The target was a DUF4248 domain-containing protein from an unclassified Bacteroides, and the sequence shown may be just one domain of it. Its binding site was mostly helical, with some loop residues. The binder was a nanobody, numbered here sequentially along its chain rather than by an antibody scheme.

Target sequence: MHQTLTPRSYGVKELASIYFPNIAPASASIRLKRWIRTTPALLTALAETNYRLSSRILTPRQVEIICTEFGQP

Starting nanobody: QVQLQESGGGLVQAGGSLRLSCAASGNSVSNYIMGWYRQAPGKEREFVASILRSGTLVYADSVKGRFTISRDNAKNTVYLQMNSLKPEDTAVYYCAVYDLRGVRKGKRYTYWGQGTQVTVSS

Structure prediction before any mutation:
């Protein structure tokens, strides 16, 4: 089940569940954060938009950065 | 699938400059996150600078204002211009590429070069 992402704010669990629809939302969130944490360039770009690994909500800009690097789900 | 060849390392005095090059073959450099990492003896490898697929440039705090990353698509090459070098910049510098588009399948593609030594003497 795939959706074209709308350019808006998303919860971290919400976005993660779109990319990882076959696991529980909490597990999807952990996986998304792991991909960010283990990619220093991506983490650095997000941090400049005030993203933190403790963030629960992503701004439209943060979503755009992530989706450009991951590709559409 | 991607081969990376670094060049441009060497010995330089503090305050000097070097330009590192990373020539890629097999795919266009614009398809990847391209970055530079470094490892000093006895330390963990650390992030230096990167250019994202979007073209966004990112730098570690320790190099901001001194290092500049750039991309030349015609030569399929990424550069790291290093100015105002300090002895603490001494390390082996590695070029790396990441392709995150396999995220849904759990597949990260990462390719590393062999490294080029940079030595900054005081």
């Amino acid at each position: 089940m795939h959706q074209t992402l709308t350019p808006r704010s998303y919860g971290v669990k919400e976005l993660a569940s779109i990319y990882f629809p076959n696991i529980a939302p909490a597990s999807a969130s952990i996986r998304l954060k792991r991909w960010i944490r283990t990619t220093p360039a991506l983490l650095t770009a997000l941090a400049e938009t005030n993203y933190r690994l403790s963030s629960r909500i992503l701004t439209p800009r943060q979503v755009e950065i992530i989706c450009t690097e991951f590709g559409q789900p | 699938q991607v081969q990376l060849q670094e060049s441009g390392g060497g010995l330089v005095q503090a305050g000097g400059s070097l330009r590192l090059s990373c020539a890629a073959s097999g795919n266009s450099v614009s398809n990847y996150i391209m970055g530079w990492y470094r490892q000093a003896p006895g330390k963990e490898r650390e992030f230096v600078a990167s250019i994202l697929r979007s073209g966004t440039l990112v730098y570690a705090d320790s190099v901001k204002g001194r290092f500049t990353i750039s991309r030349d698509n015609a030569k399929n090459t990424v550069y790291l211009q290093m100015n105002s070098l300090k002895p603490e910049d001494t390390a082996v510098y590695y070029c790396a590429v990441y392709d995150l588009r396999g995220v849904r399948k759990g597949k990260r593609y990462t390719y590393w070069g062999q490294g080029t030594q940079v030595t900054v003497s005081s």

Every structure and binding effect described here was predicted by computation, not measured.

At the start, the nanobody's CDR3 lay against the target's Y19, F20, W35 and F70, with its R108 hydrogen-bonded to target T38 and T39. CDR2 and nearby framework residues covered target P40, A41, T44, A45, T68 and E69, and framework K64 formed a salt bridge with target E48. All mutations were made in the nanobody.

## Step 1: Around CDR2

In terms of predicted binding, L52→F, S54→T and Y59→R made the nanobody inferior to the starting design. F52 kept the leucine's contacts with target A41 and E69 and added L42 and A45, while T54 and R59 only grazed the target. However, binder R53 lost its hold on E69 and binder V58 left A41. The larger ring may have displaced its neighbours, though the mutations were not separated.

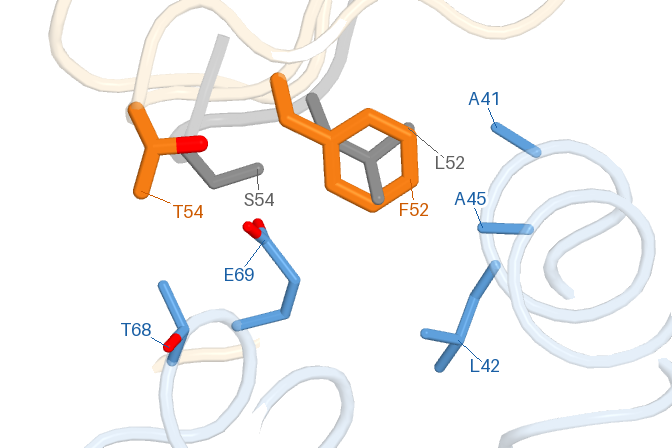
L52→F and S54→T near target A41, L42, A45, T68 and E69, with old side chains gray, new ones orange and target residues blue. Dashes in these pictures mark polar contacts in a single prediction; some don't hold up in repeat predictions, and the text doesn't count them.

## Step 2: Positions 54, 100 and 108

S54→A, L100→G and R108→G likely made a far looser binder than the best design so far. No reliable complex was predicted. L100 had rested on target W35, T39, E69 and F70, and R108 had packed on W35 and hydrogen-bonded to T38 and T39. Glycine has no side chain for either job, so these losses probably mattered more than trimming the peripheral S54.

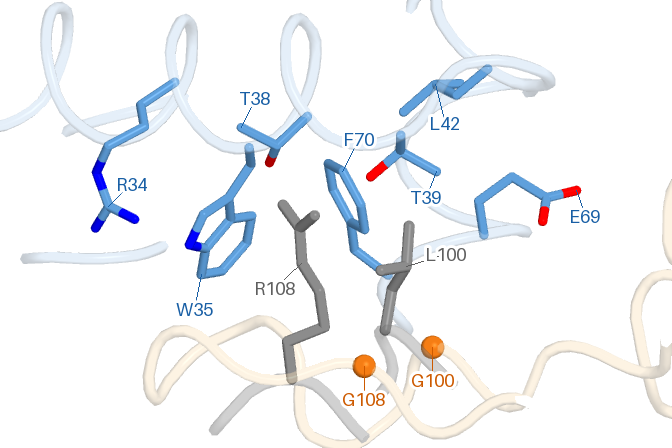
L100→G and R108→G beside target W35, T38, T39, E69 and F70.

## Step 3: Positions 53, 58 and 104

Predicted affinity fell sharply after R53→F, V58→Y and R104→K, and the binding pose became uncertain. Phenylalanine could not supply the side-chain hydrogen bond from R53 to the backbone of target T68. Tyrosine may also have been too bulky where V58 met target A41, T44 and A45. Lysine kept the charge of R104, which had leaned on target P73.

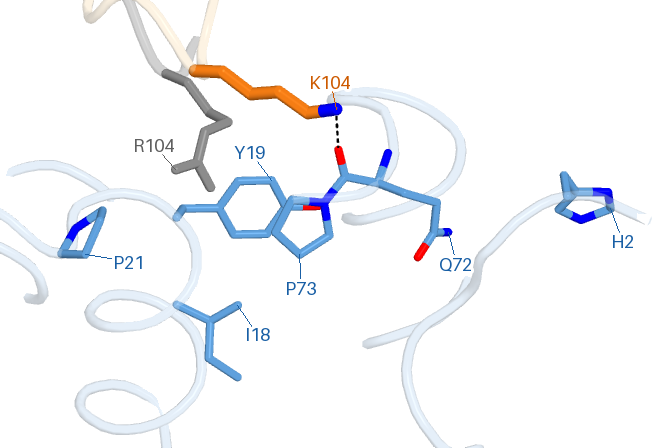
R104→K with target H2, Y19, Q72 and P73.

## Step 4: Positions 59, 103 and 106

With Y59→R, V103→N and G106→M, binding would probably have been compromised. V103 had nestled among target Y19, F20, W35 and F70, but the polar N103 made no lasting contact, suggesting that this aromatic patch prefers a hydrophobic partner. R59 and M106 offered little contact in return, and the salt bridge between binder K64 and target E48 disappeared.

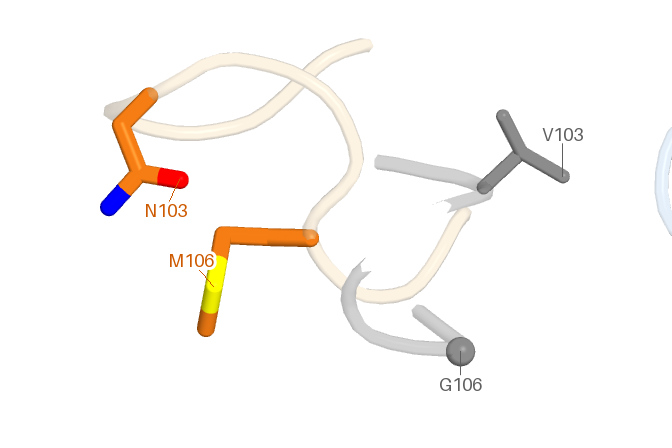
V103→N and G106→M, with the old binder overlaid on the new pose and no target residue close enough to draw.

## Step 5: Valine at 52

For binding the target, L52→V presumably left the nanobody far inferior to the best design so far. Valine still touched target A41 and E69, and binder R104 even gained a hydrogen bond to the backbone of target P73. These contacts did not explain the drop.

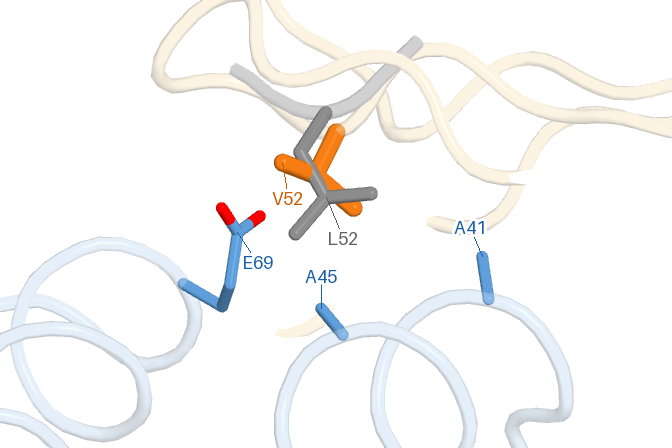
L52→V beside target A41, A45 and E69.

## Step 6: Positions 33, 53 and 100

I33→L, R53→K and L100→D likely loosened binding. In CDR1, L33 only brushed target E69, where isoleucine had packed. K53 held on to E69 but lost the bond to the backbone of target T68. D100 gave up the leucine's packing, plausibly because a carboxylate is poorly suited to a spot between the target's aromatic rings and its acidic E69.

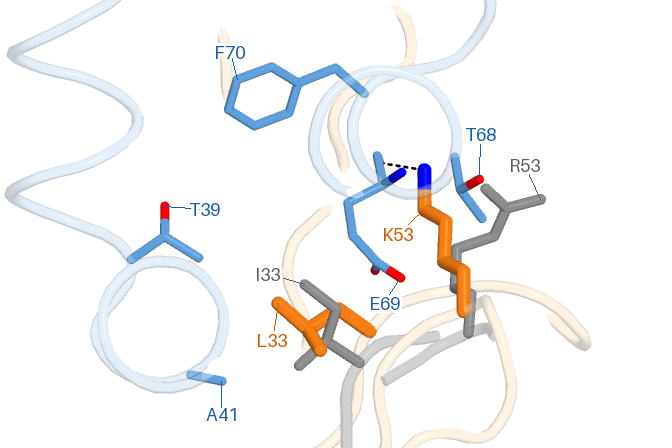
R53→K and I33→L near target T39, A41, T68, E69 and F70.

## Step 7: Along CDR3

Modelled affinity dropped steeply following L100→V, R104→F and K107→D, with no dependable pose to inspect. The mutations shortened the side chain against target W35 and F70, removed a positive charge beside target P73, and reversed a charge near W35. Their individual effects could not be told apart.

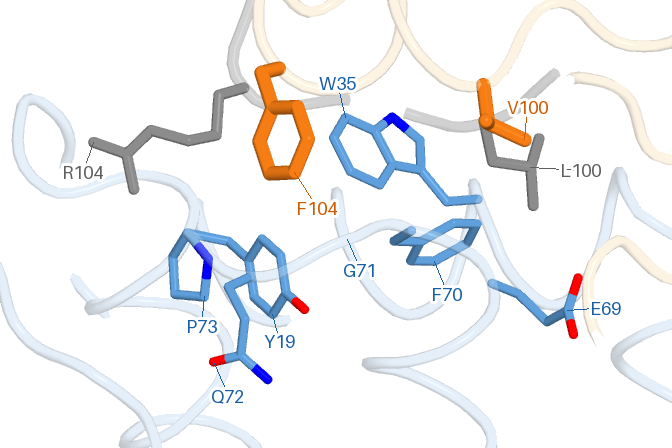
R104→F and L100→V with target Y19, W35, F70 and P73.

## Step 8: Positions 52, 58 and 100

L52→Y, V58→I and L100→Y would probably have compromised binding severely. The complex could not be modelled with confidence. Each mutation enlarged a side chain already lying against the target, 52 and 58 around A41 and 100 around W35 and F70, so crowding was a plausible cause.

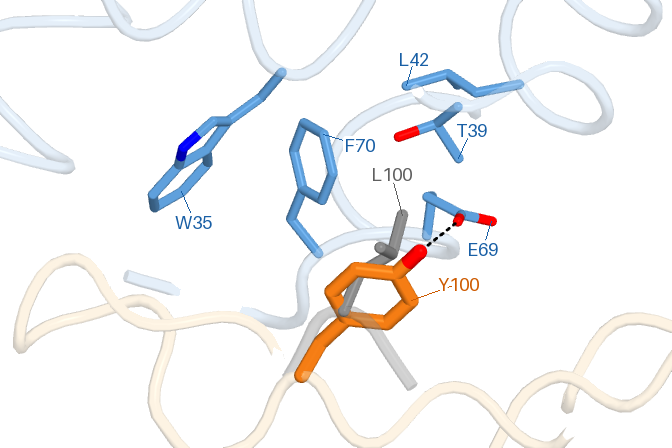
L100→Y among target W35, T39, L42, E69 and F70.

## Step 9: Phenylalanine at 98

In terms of predicted binding, Y98→F was superior, and it was carried forward as the best design so far. The CDR3 tyrosine had only skimmed target T38, T39 and P40, and phenylalanine made no persistent contact. Removing the hydroxyl evidently helped, but the contacts did not show why.

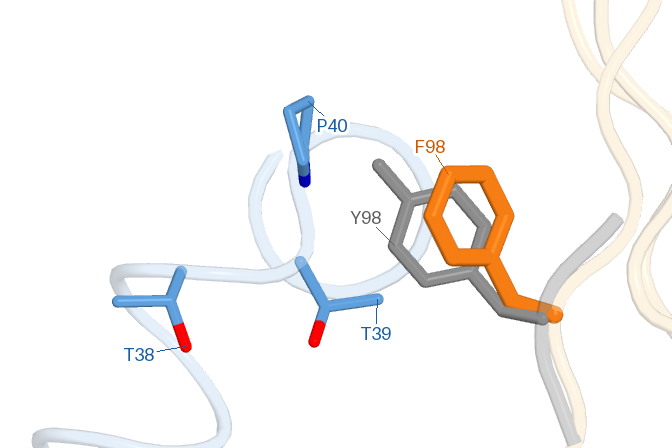
Y98→F near target T38, T39 and P40.

## Step 10: Positions 33, 53 and 107

I33→Y, R53→S and K107→Y likely made a much looser binder, and no trustworthy pose emerged. Serine was probably too short to replace R53 along target T68 and E69, while tyrosine added bulk where I33 had sat near E69. K107 had been only a marginal neighbour of target W35.

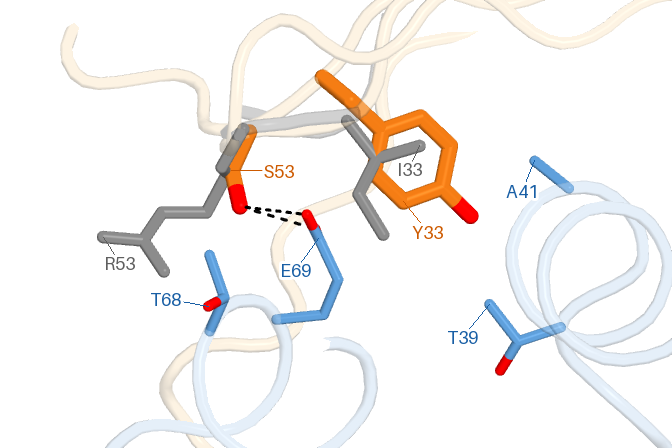
R53→S and I33→Y beside target T39, A41, T68 and E69.

## Step 11: Valine at 100

Computed affinity decreased greatly with L100→V alone. Valine kept target F70 but no longer packed against W35, T39 or E69. Binder V58 also left target A41, and binder R108 stopped packing on T38. New hydrogen bonds from binder R53 and S54 to target E69 apparently did not compensate. In this background, the shorter side chain seemed unable to bridge W35 and F70.

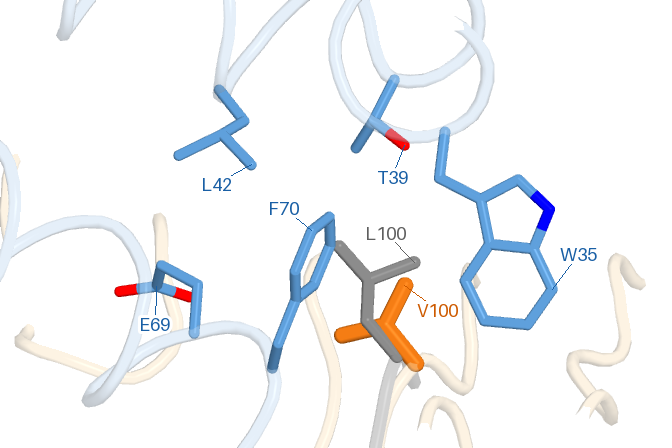
L100→V with target W35, T39, L42, E69 and F70.

## Step 12: Positions 100, 103 and 104

With L100→V, V103→I and R104→M, binding would probably have suffered. V100 again packed only on target F70, and I103 kept only W35 of the aromatic patch. In the best design so far, R104 lay on target Y19 and P73 and hydrogen-bonded to the P73 backbone, whereas M104 moved to W35. The loop seemed to have resettled with less of the patch covered.

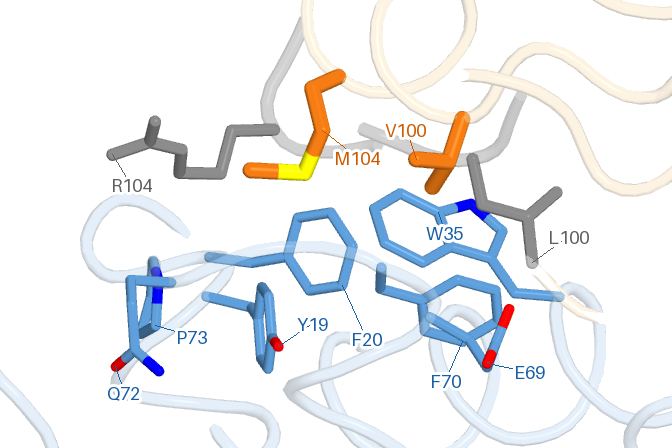
R104→M and L100→V near target Y19, F20, W35, F70 and P73.

## Step 13: Isoleucine at 103

For target binding, V103→I presumably put the nanobody on par with the best design so far, and it was not adopted. Isoleucine met the same target residues as valine: Y19, F20, W35 and F70. The patch appeared to accept either branched hydrophobic side chain, so isoleucine alone did not account for the previous step's lost contacts.

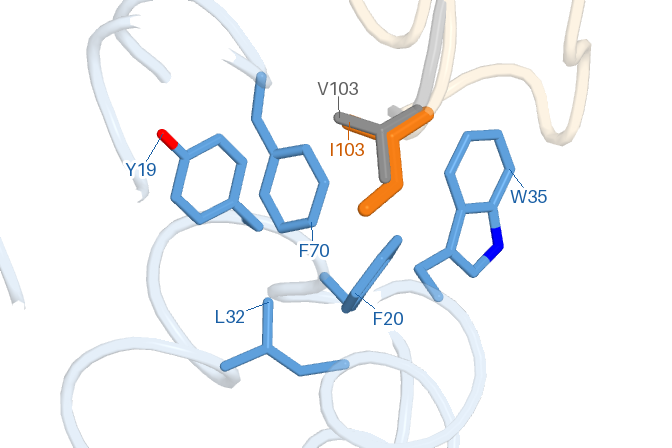
V103→I among target Y19, F20, L32, W35 and F70.

## Step 14: Positions 98, 103 and 107

F98→D, V103→I and K107→L likely made a tighter binder, and all were carried forward. I103 preserved the aromatic contacts, D98 lightly touched target T39, and L107 grazed W35 as lysine had. Binder L100 no longer packed on target E69. Since V103→I had been neutral alone, the gain may have involved 98 or 107, but the contacts offered no clear explanation.

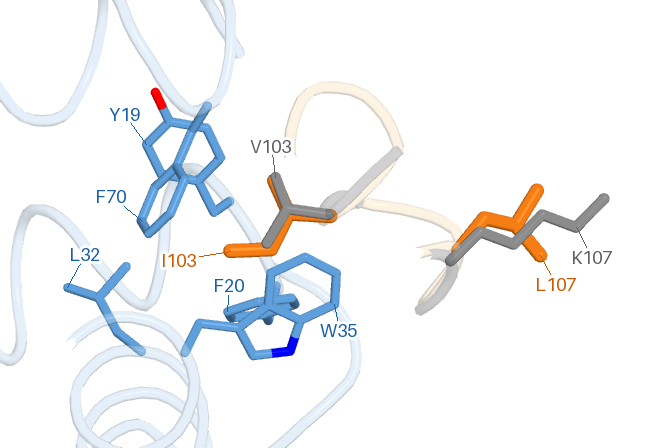
V103→I and K107→L with target Y19, F20, L32, W35 and F70.

## Step 15: Positions 52, 98 and 100

Predicted affinity fell far below that of the best design so far after L52→F, D98→K and L100→I. No credible pose was found. The mutations put a ring where leucine had met target A41 and E69, reversed the charge near target T39, and moved the branch point of the side chain against W35 and F70. Any could have contributed.

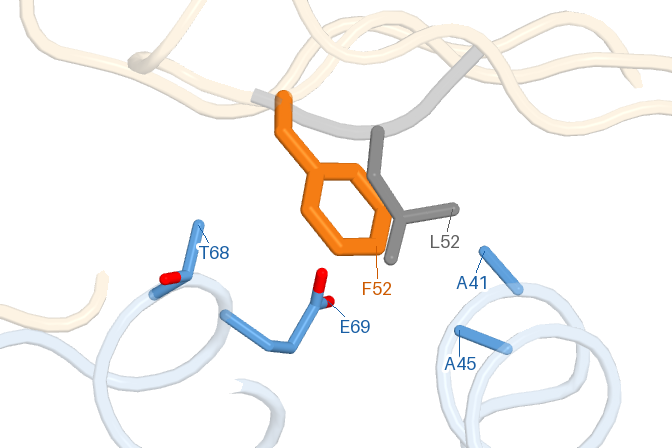
L52→F beside target A41, A45, T68 and E69.

## Step 16: Positions 99, 100 and 104

D99→S, L100→V and R104→F would probably have damaged binding badly. Position 99 made no lasting contact before or after. V100 lost target W35 and T39, while F104 kept Y19 and traded P73 for W35. Binder S50 and V58 also came away from target A41. As in step 11, extra hydrogen bonds to target E69 did not seem to offset the lost packing.

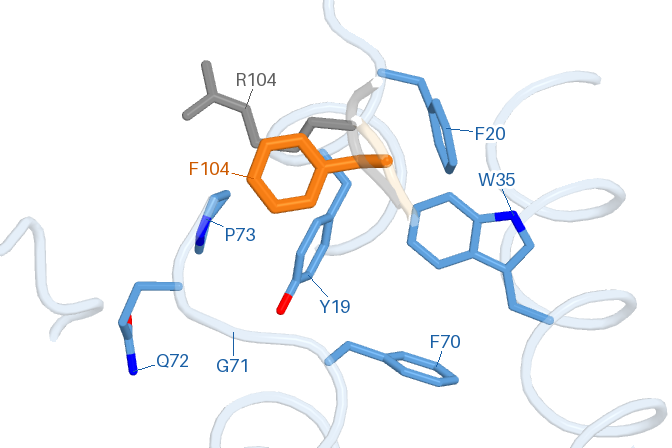
R104→F near target Y19, F20, W35, F70 and P73.

## Step 17: Methionine at 104

In terms of modelled binding, R104→M was about equal to the best design so far, so arginine stayed. Methionine lay against target Y19 and P73 just as arginine had. This suggested that a long, flexible side chain could serve here without a positive charge.

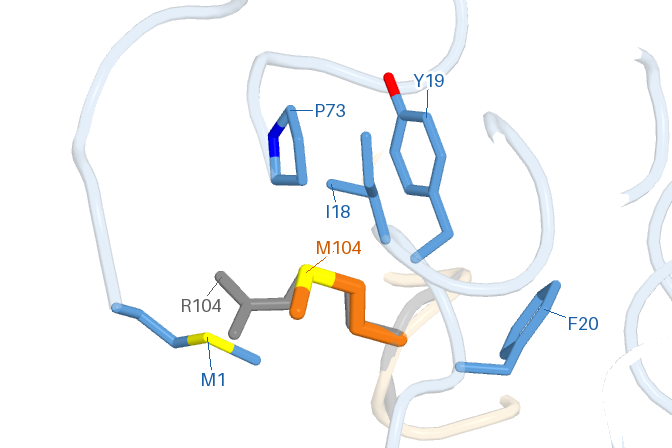
R104→M with target M1, I18, Y19, F20 and P73.

## Step 18: Positions 59, 98 and 100

Y59→V, D98→E and L100→V likely tightened binding, and this became the best design so far. Unlike in steps 11, 12 and 16, V100 packed on both target W35 and F70, although it lost T39. Binder R108 gained a hydrogen bond to the W35 backbone and binder R53 one to the E69 backbone, while binder S50 left A41.

V59 barely reached target T44, and E98 only brushed T38 and T39. They may have helped seat the loop so that valine fitted, but no mutation could be credited alone.

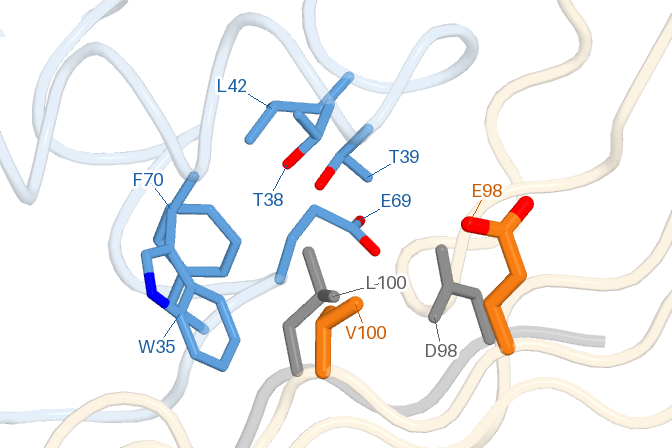
L100→V and D98→E near target W35, T38, T39, E69 and F70.

## Step 19: Tyrosine at 52

Computed affinity decreased drastically following L52→Y, and no convincing pose remained. Tyrosine may have been too large for the space leucine filled by target A41 and E69. Since the smaller valine had also fared badly, this position appeared to depend on leucine's particular shape.

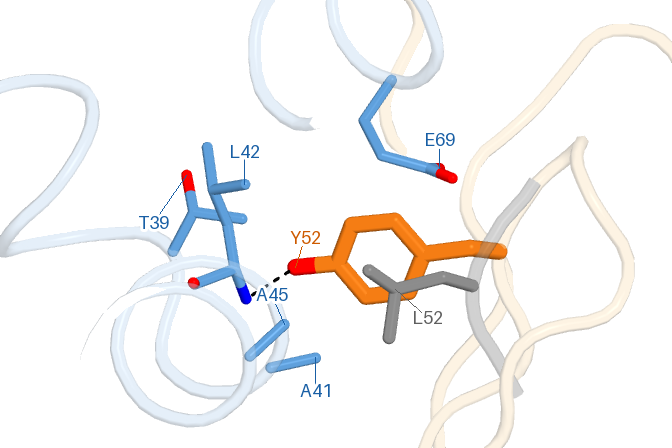
L52→Y beside target T39, A41, L42, A45 and E69.

## What this target wants

The best design overall came from step 18 and differed from the start by Y59→V, Y98→E, L100→V, V103→I and K107→L. It was predicted to bind far better than the starting nanobody, with a confidently modelled interface.

Final nanobody: QVQLQESGGGLVQAGGSLRLSCAASGNSVSNYIMGWYRQAPGKEREFVASILRSGTLVVADSVKGRFTISRDNAKNTVYLQMNSLKPEDTAVYYCAVEDVRGIRKGLRYTYWGQGTQVTVSS

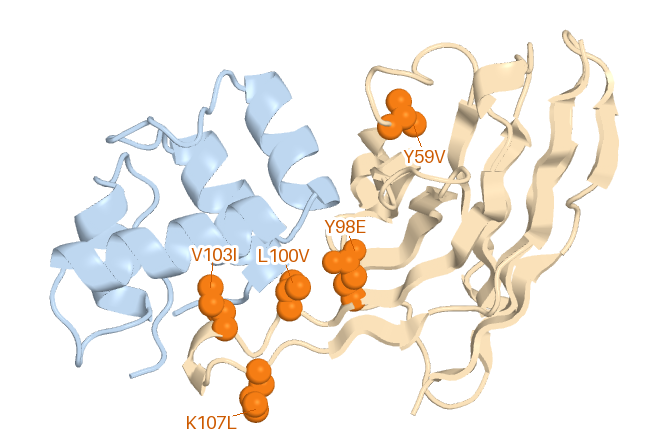
The whole final complex, with the target pale blue, the binder pale orange and the side chains that differ from the start as orange spheres.

The predictions favored branched hydrophobic side chains from CDR3 against the target's Y19, F20, W35 and F70. Binder position 103 accepted valine or isoleucine. Position 100 did best when it reached both W35 and F70, which valine managed only alongside V59 and E98. Binder 104 tolerated arginine or methionine, with the final arginine bonding to target M1, H2 and P73. The better designs had phenylalanine or an acid at 98, although it hardly touched the target.

On the target's P40 to A45 stretch, the predictions favored keeping binder Y37, F47, V58 and especially L52. They also favored retaining the polar anchors: binder R53 at target T68 and E69, R108 at W35, T38 and T39, and K64 at E48.

The clearest thing to avoid was replacing binder L52, whether with valine or an aromatic ring. Designs with glycine, aspartate or tyrosine at 100, asparagine at 103, or substitutions at 53 or 108 also had weaker predicted binding, though always in combination with other mutations. Added hydrogen bonds did not rescue designs that lost packing on the target's aromatic patch.